Side-chain changes in a minibinder against a Chloroflexota dienelactone hydrolase domain-containing protein

The surface covered by the binder comprised an exposed β-strand, a neighbouring helix and adjoining loops of a dienelactone hydrolase domain-containing protein from Chloroflexota. It combined aromatic and aliphatic side chains with several arginines. The 91-residue minibinder paired its third strand with the target strand and laid its second helix alongside. All structures and outcomes described here were computed, not measured, and may not reflect real binding.

Target sequence: MLERVQAPVLEIWGEDDQVVSVEDMRRLRGVLESNRKTYEFALFPGMPHGWMNSTMPGRYRPKETEQAWSMILDFMERVHAGEFPDDRVIWRFQSNIALDYDFTKKVRLA

Starting binder sequence: MSLKDRIREVLEEALEELEDEIGPVTLKVFVKPDGRIVVFINPEDPDELFSEEEIEALAKALRRYLREFESEVSRIEIYMDRKGVKINFTR

Folding the sequences together gives this model.
Amino acid sequence: MLERVQAPVLEIWGEDDQVVSVEDMRRLRGVLESNRKTYEFALFPGMPHGWMNSTMPGRYRPKETEQAWSMILDFMERVHAGEFPDDRVIWRFQSNIALDYDFTKKVRLA
Amino acid sequence: MSLKDRIREVLEEALEELEDEIGPVTLKVFVKPDGRIVVFINPEDPDELFSEEEIEALAKALRRYLREFESEVSRIEIYMDRKGVKINFTR
């Protein structure tokens, strides 16, 4: 449980992950909200389990993983810049990040 | 019914649920030139601040009532402090 730590949380998840489900992530979001923790949640449409893991050929999505790492680095920079003041709660949900991904291409790549 | 009107209606329902938990508030809903919908919820008296309990009640209700819009917009941002609540919906 994170209520004793006041740092903001970034959560990135894949819509089609059957192991860590959207419902699991909604429960985490609920805990953060109940403790008035600042968060940024990003839903990557269509991403399967293991999409960010380069050791899982066929699941790995390198373009979207690069986008996610860029988000992580940007988030860390904003934290260091003091953009999350402790007297304000910020909840940000974003769901269109991978809209240009062509899910009709069933390519099993590393 | 427009997305702005639906958002206002949903938020009016949320505030009705909260009527015994928070003091009187103003609700303002604007459409920006770029198409964003911006909402402000503030204490009706501009010199008052929300209490910790009122912030908790607002946070709890907003979490539940705004969920339906998560699939209708690309981004929802909620900024909340004792001076008020601001919500941005980006289409």

Each mutant was made from the best binder so far, called the working design, and compared with it. All changes were in the binder.

1. The Asp20Ser mutant was predicted to bind the target better, and became the working design. Neither side chain at this first-helix position had a steady target contact. Elsewhere, binder Met80 gained packing against target Val89, while binder Val73 lost a backbone hydrogen bond to target Ser95. These contacts did not clearly explain the gain.

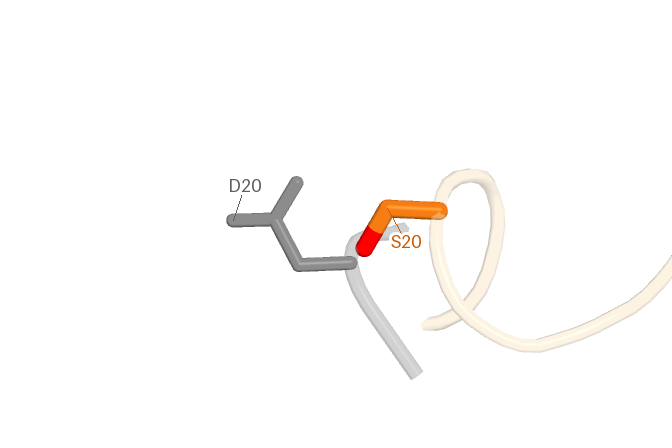
Asp20Ser, with the old side chain gray and the new one orange; target residues, blue in the close-ups, are here too distant to be drawn. In every panel, a dashed line is a polar contact in that particular model; the description keeps to bonds found in a majority of the models.

2. Arg67Lys/Ser74Val/Met80Ile was a predicted setback and was discarded. In the second helix, Lys67 no longer lay near the like charge of target Arg29. In the third strand, backbone pairing survived, but Val74 lacked the serine's hydrogen bond to target Arg108, and Ile80 packed against target Trp91 without also resting on Val89. Either loss may have outweighed the relief from repulsion.

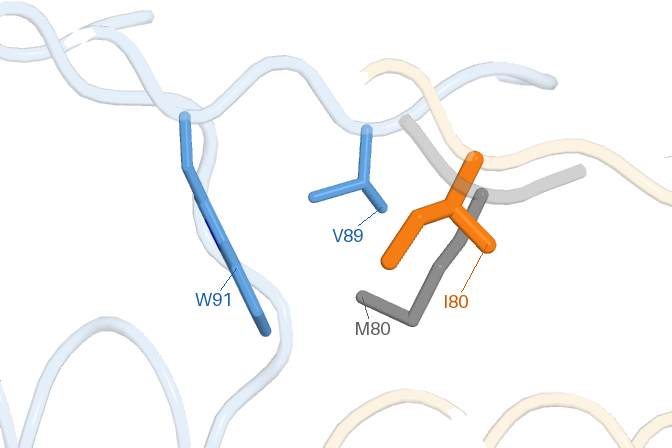
Met80Ile beside target Val89 and Trp91.

3. The binder bearing Glu70Met was expected to bind far worse than the working design. In the second helix, Glu70 had formed a salt bridge with target Arg29 and leaned against target Phe93. The mutant could not be placed reliably on the target, so its contacts were unknown, but methionine's inability to pair with arginine was a likely cause.

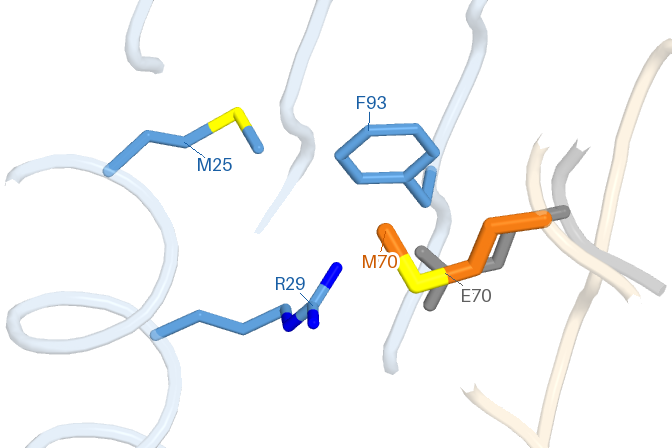
Glu70Met with target Met25, Arg29 and Phe93.

4. With Arg75Met, predicted binding went up, and the change was kept. This third-strand arginine had packed against target Arg92 and Gln94 and hydrogen-bonded to the latter, but its charge lay close to that of Arg92. Methionine preserved the packing without the charge, which probably more than repaid the lost hydrogen bond. Binder Ser74 also gained contact with target Asn96, while binder Glu52 lost a backbone hydrogen bond to target Arg36.

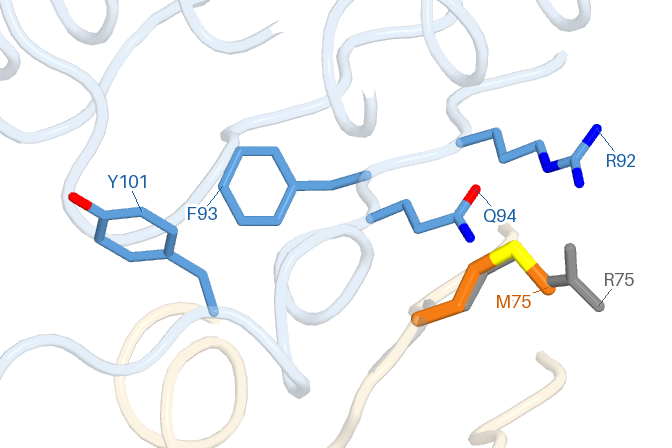
Arg75Met among target Arg92, Phe93, Gln94 and Tyr101.

5. Arg63Pro/Ser74Arg/Tyr79Ile was computed to leave the binder better able to bind, and all three changes were carried forward. In the second helix, Pro63 gave up a hydrogen bond to target Ser34, still touched Glu33 and newly reached Trp91, whose aromatic face suits a proline ring. Arg74 kept the backbone pairing with target Ser95 but exchanged packing on Asn96 for proximity to the positive Arg108. Ile79, like the tyrosine, lay against target Arg88 and Ile90. No single change could be credited.

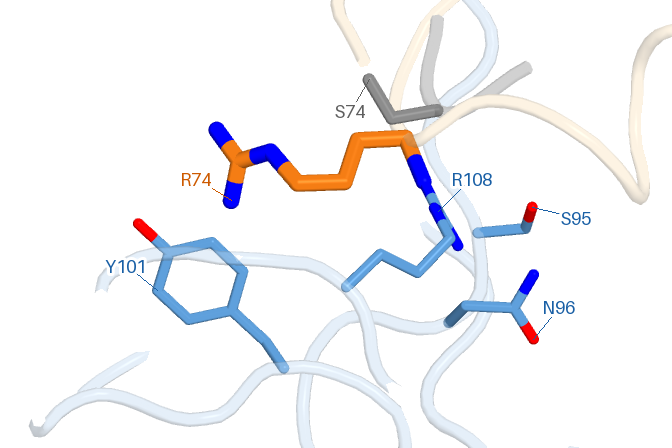
Ser74Arg with target Ser95, Asn96, Tyr101 and Arg108.

6. Glu70Leu/Met75Ile/Ile78Tyr amounted to a large predicted setback, with no dependable model of the complex. Leucine removed the charge that had paired with target Arg29, isoleucine introduced branching beside target Arg92 and Gln94, and tyrosine added bulk where Ile78 had met target Trp91. The resemblance to Glu70Met implicated the lost glutamate, although the strand changes may have contributed.

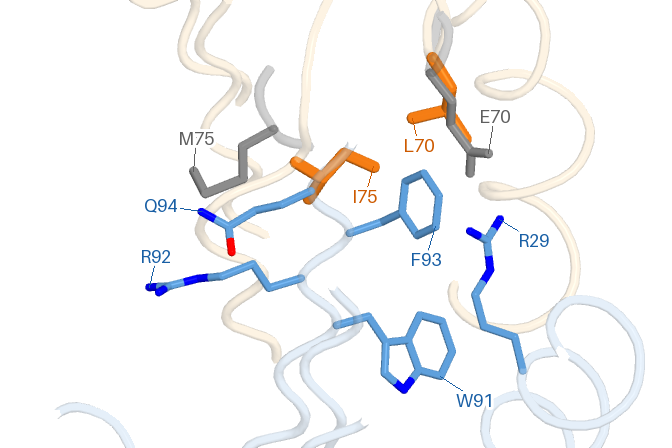
Glu70Leu and Met75Ile, laid onto the earlier design's pose, with target Arg29, Trp91, Arg92, Phe93 and Gln94.

7. The binder carrying Leu66Lys was predicted to hold the target about as well as the working design, and was not adopted. Leu66, in the second helix, had made no steady target contact. Lysine formed a salt bridge with target Glu33 and a hydrogen bond to Tyr39, but approached the positive Arg29. That repulsion, with packing lost between binder Ala59 and target Trp91 and between binder Met80 and target Val89, may have cancelled the gains.

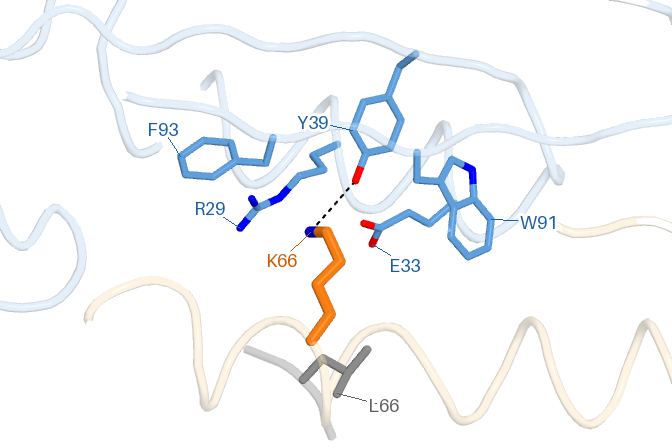
Leu66Lys among target Arg29, Glu33, Tyr39, Trp91 and Phe93.

8. With Ile76Leu/Glu77Met/Asp81Glu, modelled binding fell sharply and the binder shifted on the target. All three changes lay in the third strand. Leu76 retained the backbone pairing with target Phe93, and Glu81 the packing and salt bridge with target Arg88. Met77 still lay against target Ile90 and Arg92 but could not form the salt bridge to Arg92, making it a plausible, though unisolated, cause.

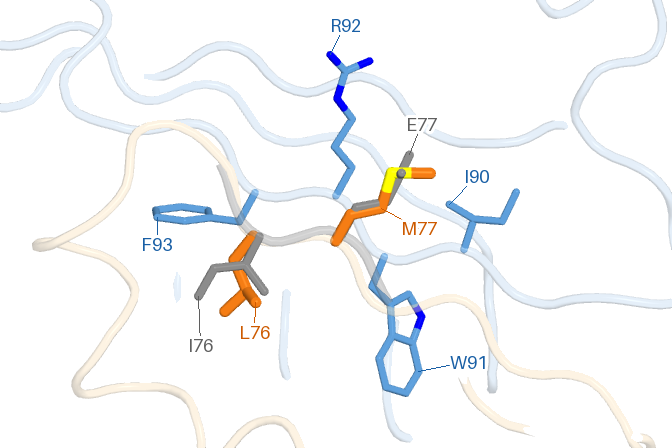
Glu77Met and Ile76Leu opposite target Ile90, Trp91, Arg92 and Phe93.

9. The Ala59Met mutant was expected to be just as able to bind, and the working design stood. The longer side chain, in the second helix, reached target Val89 in addition to Arg36 and Trp91. However, binder Glu52 lost its salt bridge to target Arg36 and binder Ile78 its packing against target Trp91, suggesting an even exchange.

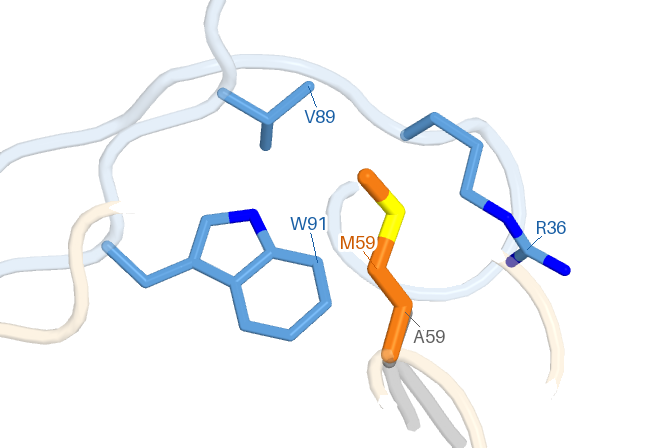
Ala59Met with target Arg36, Val89 and Trp91.

10. Lys60Arg was a neutral change in the prediction and was not retained. Although in the second helix, neither residue engaged the target steadily, and the positive charge was conserved.

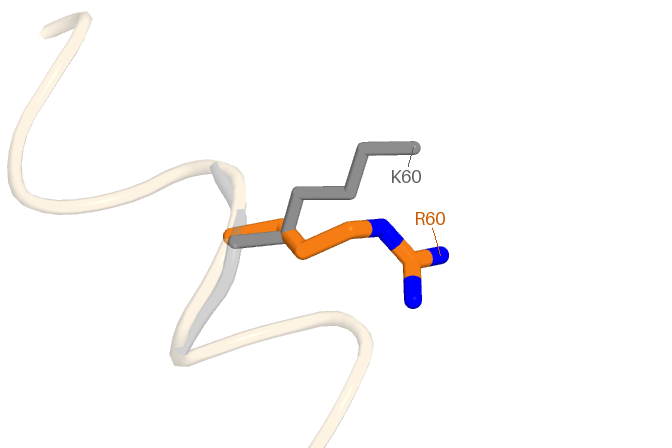
Lys60Arg, with no target residue near enough to be drawn.

11. The binder bearing Ala59Gly/Pro63Thr/Met80Gln matched the working design in predicted binding and did not replace it. Gly59 only grazed target Arg36 and Trp91, whereas Thr63 kept the proline's contacts. Gln80 preserved the methionine's pairing and packing and added hydrogen bonds to target Arg36 and the Val89 backbone. These may have offset losses that included the salt bridge of binder Glu52 and the packing of binder Ile78.

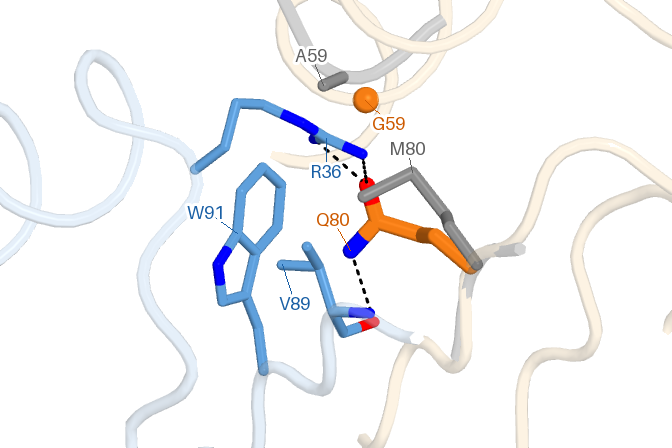
Met80Gln and Ala59Gly beside target Arg36, Val89 and Trp91.

12. With Thr26Val, computed binding stayed level, and threonine was kept. The change replaced a hydroxyl with a methyl group in the binder's first strand, where neither residue made lasting contact with the target.

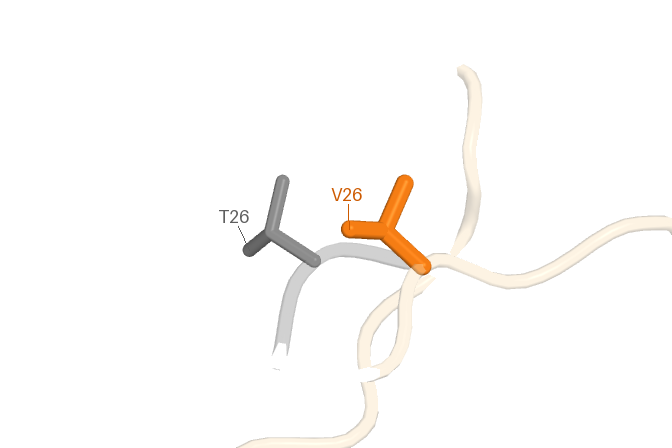
Thr26Val, with no target residue within drawing distance.

13. Glu77Phe was predicted to leave the binder less able to bind. Phenylalanine covered target Ile90 and Arg92 as glutamate had, but the salt bridge to Arg92 disappeared, as did the packing of binder Met80 against target Val89. Together with the mutant containing Met77, this suggested that nonpolar contact could not substitute for negative charge here.

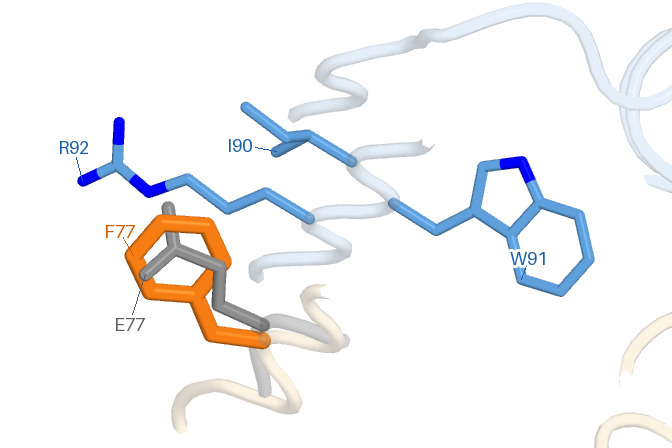
Glu77Phe opposite target Ile90, Trp91 and Arg92.

14. Glu70Val was a computed setback. Valine still touched target Phe93, but the salt bridge to target Arg29 and a backbone hydrogen bond to target Ser95 were lost. The penalty was smaller than with methionine or the leucine-containing mutant, yet every nonpolar replacement had fared worse, pointing to a need for the carboxylate.

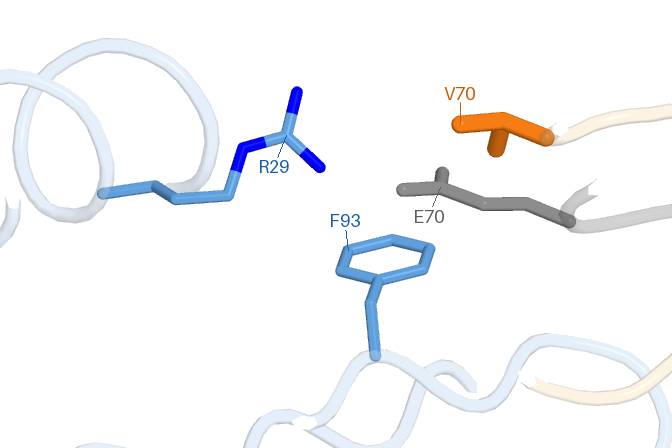
Glu70Val with target Arg29 and Phe93.

15. The binder with Ile76Leu was modelled to bind about as well as the working design, which was left unchanged. Both residues paired with target Phe93 through the backbone, an interaction available to either isomer. This change alone therefore did not account for the large decline of the eighth mutant.

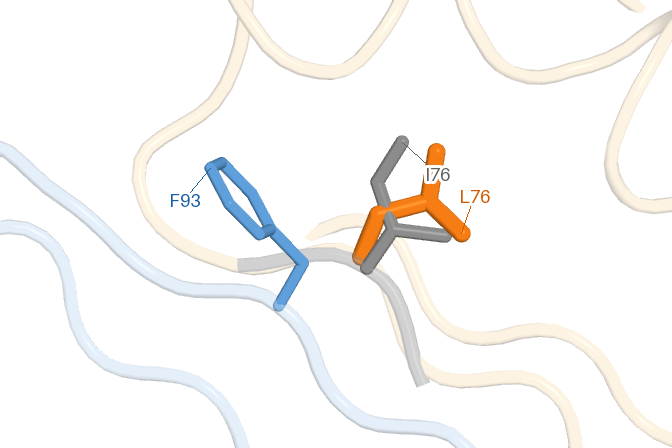
Ile76Leu beside target Phe93.

16. With Ala59Met/Leu66Lys/Arg67Asp, predicted binding rose, and this second-helix mutant became the working design. Met59 packed against target Arg36 and Val89, and Lys66 formed a salt bridge with target Glu33 while lying near Arg29. Arg67 had paired with target Glu33 and faced the like charge of Arg29; Asp67 did the reverse. The gain came despite lost contacts, including the salt bridge from binder Glu52 to target Arg36. Because the first two changes had each been neutral alone, it probably arose from Asp67 or from the combination, in which Lys66 and Asp67 gave both charges on the target helix a partner.

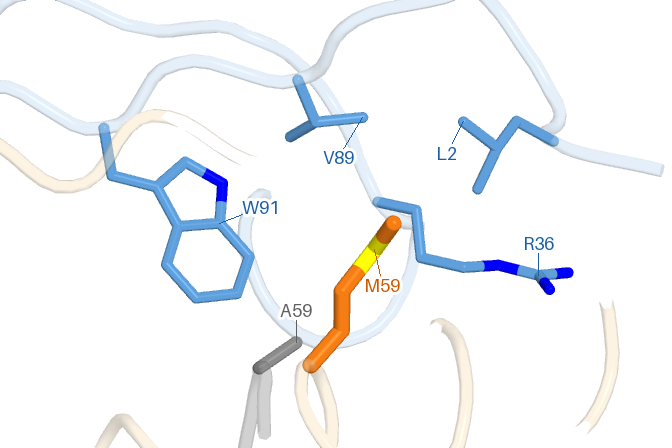
Ala59Met with target Leu2, Arg36, Val89 and Trp91.

17. The Glu52Tyr/Ile55Glu/Glu56Gly mutant was expected to bind less well and was set aside. In the second helix, Glu56 had supplied both packing and a salt bridge to target Arg36. Glycine supplied neither, while Tyr52 took over the packing and Glu55 the salt bridge, both from previously unengaged positions. The contacts thus did not readily explain the decline; glycine may have destabilised the helix.

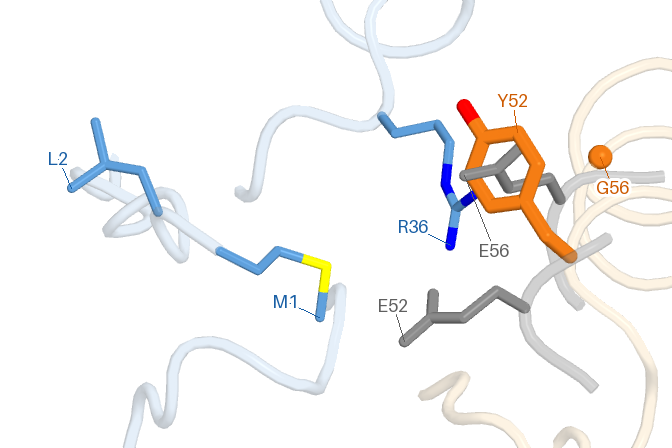
Glu52Tyr and Glu56Gly with target Met1, Leu2 and Arg36.

18. Arg74Ser was predicted to be neutral, and arginine was retained. Restoring the original serine preserved the backbone pairing with target Ser95. This suggested that the fifth mutant had owed more to its other changes, although the surrounding sequence had since been altered.

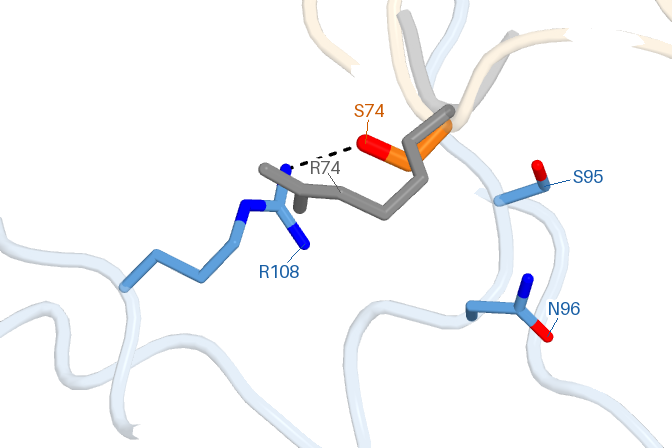
Arg74Ser with target Ser95, Asn96 and Arg108.

The best design overall was the sixteenth mutant, which carried Asp20Ser/Ala59Met/Arg63Pro/Leu66Lys/Arg67Asp/Ser74Arg/Arg75Met/Tyr79Ile. It was predicted to bind far better than the starting design, and its interface was modelled with confidence.

Final binder sequence: MSLKDRIREVLEEALEELESEIGPVTLKVFVKPDGRIVVFINPEDPDELFSEEEIEALMKALPRYKDEFESEVRMIEIIMDRKGVKINFTR

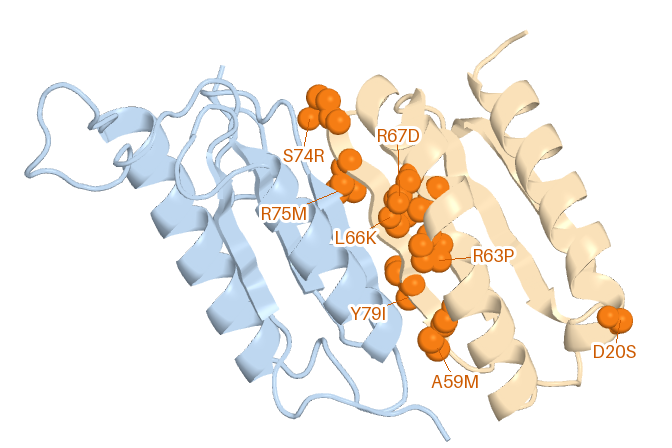
The final complex, with the target pale blue, the binder pale orange and side chains that differ from the start shown as orange spheres.

Taken together, the predictions favoured a binder that extended the target's sheet, with the backbone at positions 74, 76, 78 and 80 pairing with target Ser95, Phe93, Trp91 and Val89, respectively. Serine or arginine served at 74, and isoleucine or leucine at 76. At 80, methionine or glutamine reached both target Val89 and Trp91. Between these positions, the favoured pattern alternated uncharged packing residues, Met75 and Ile79, with acidic ones, Glu77 and Asp81, which paired with target Arg92 and Arg88.

Along the binder's second helix, the predictions favoured glutamate at 70, which in the final model bridged target Arg26 and Arg29 while resting on Phe93. They also favoured Lys66 and Asp67 together opposite target Glu33 and Arg29, in a design with Glu56 and Met59 at target Arg36 and a compact residue at 63 against target Trp91. They disfavoured nonpolar replacements at binder positions 70 and 77, arginine at 75 and, less certainly, glycine at 56. Added contacts brought little predicted benefit when they displaced existing ones.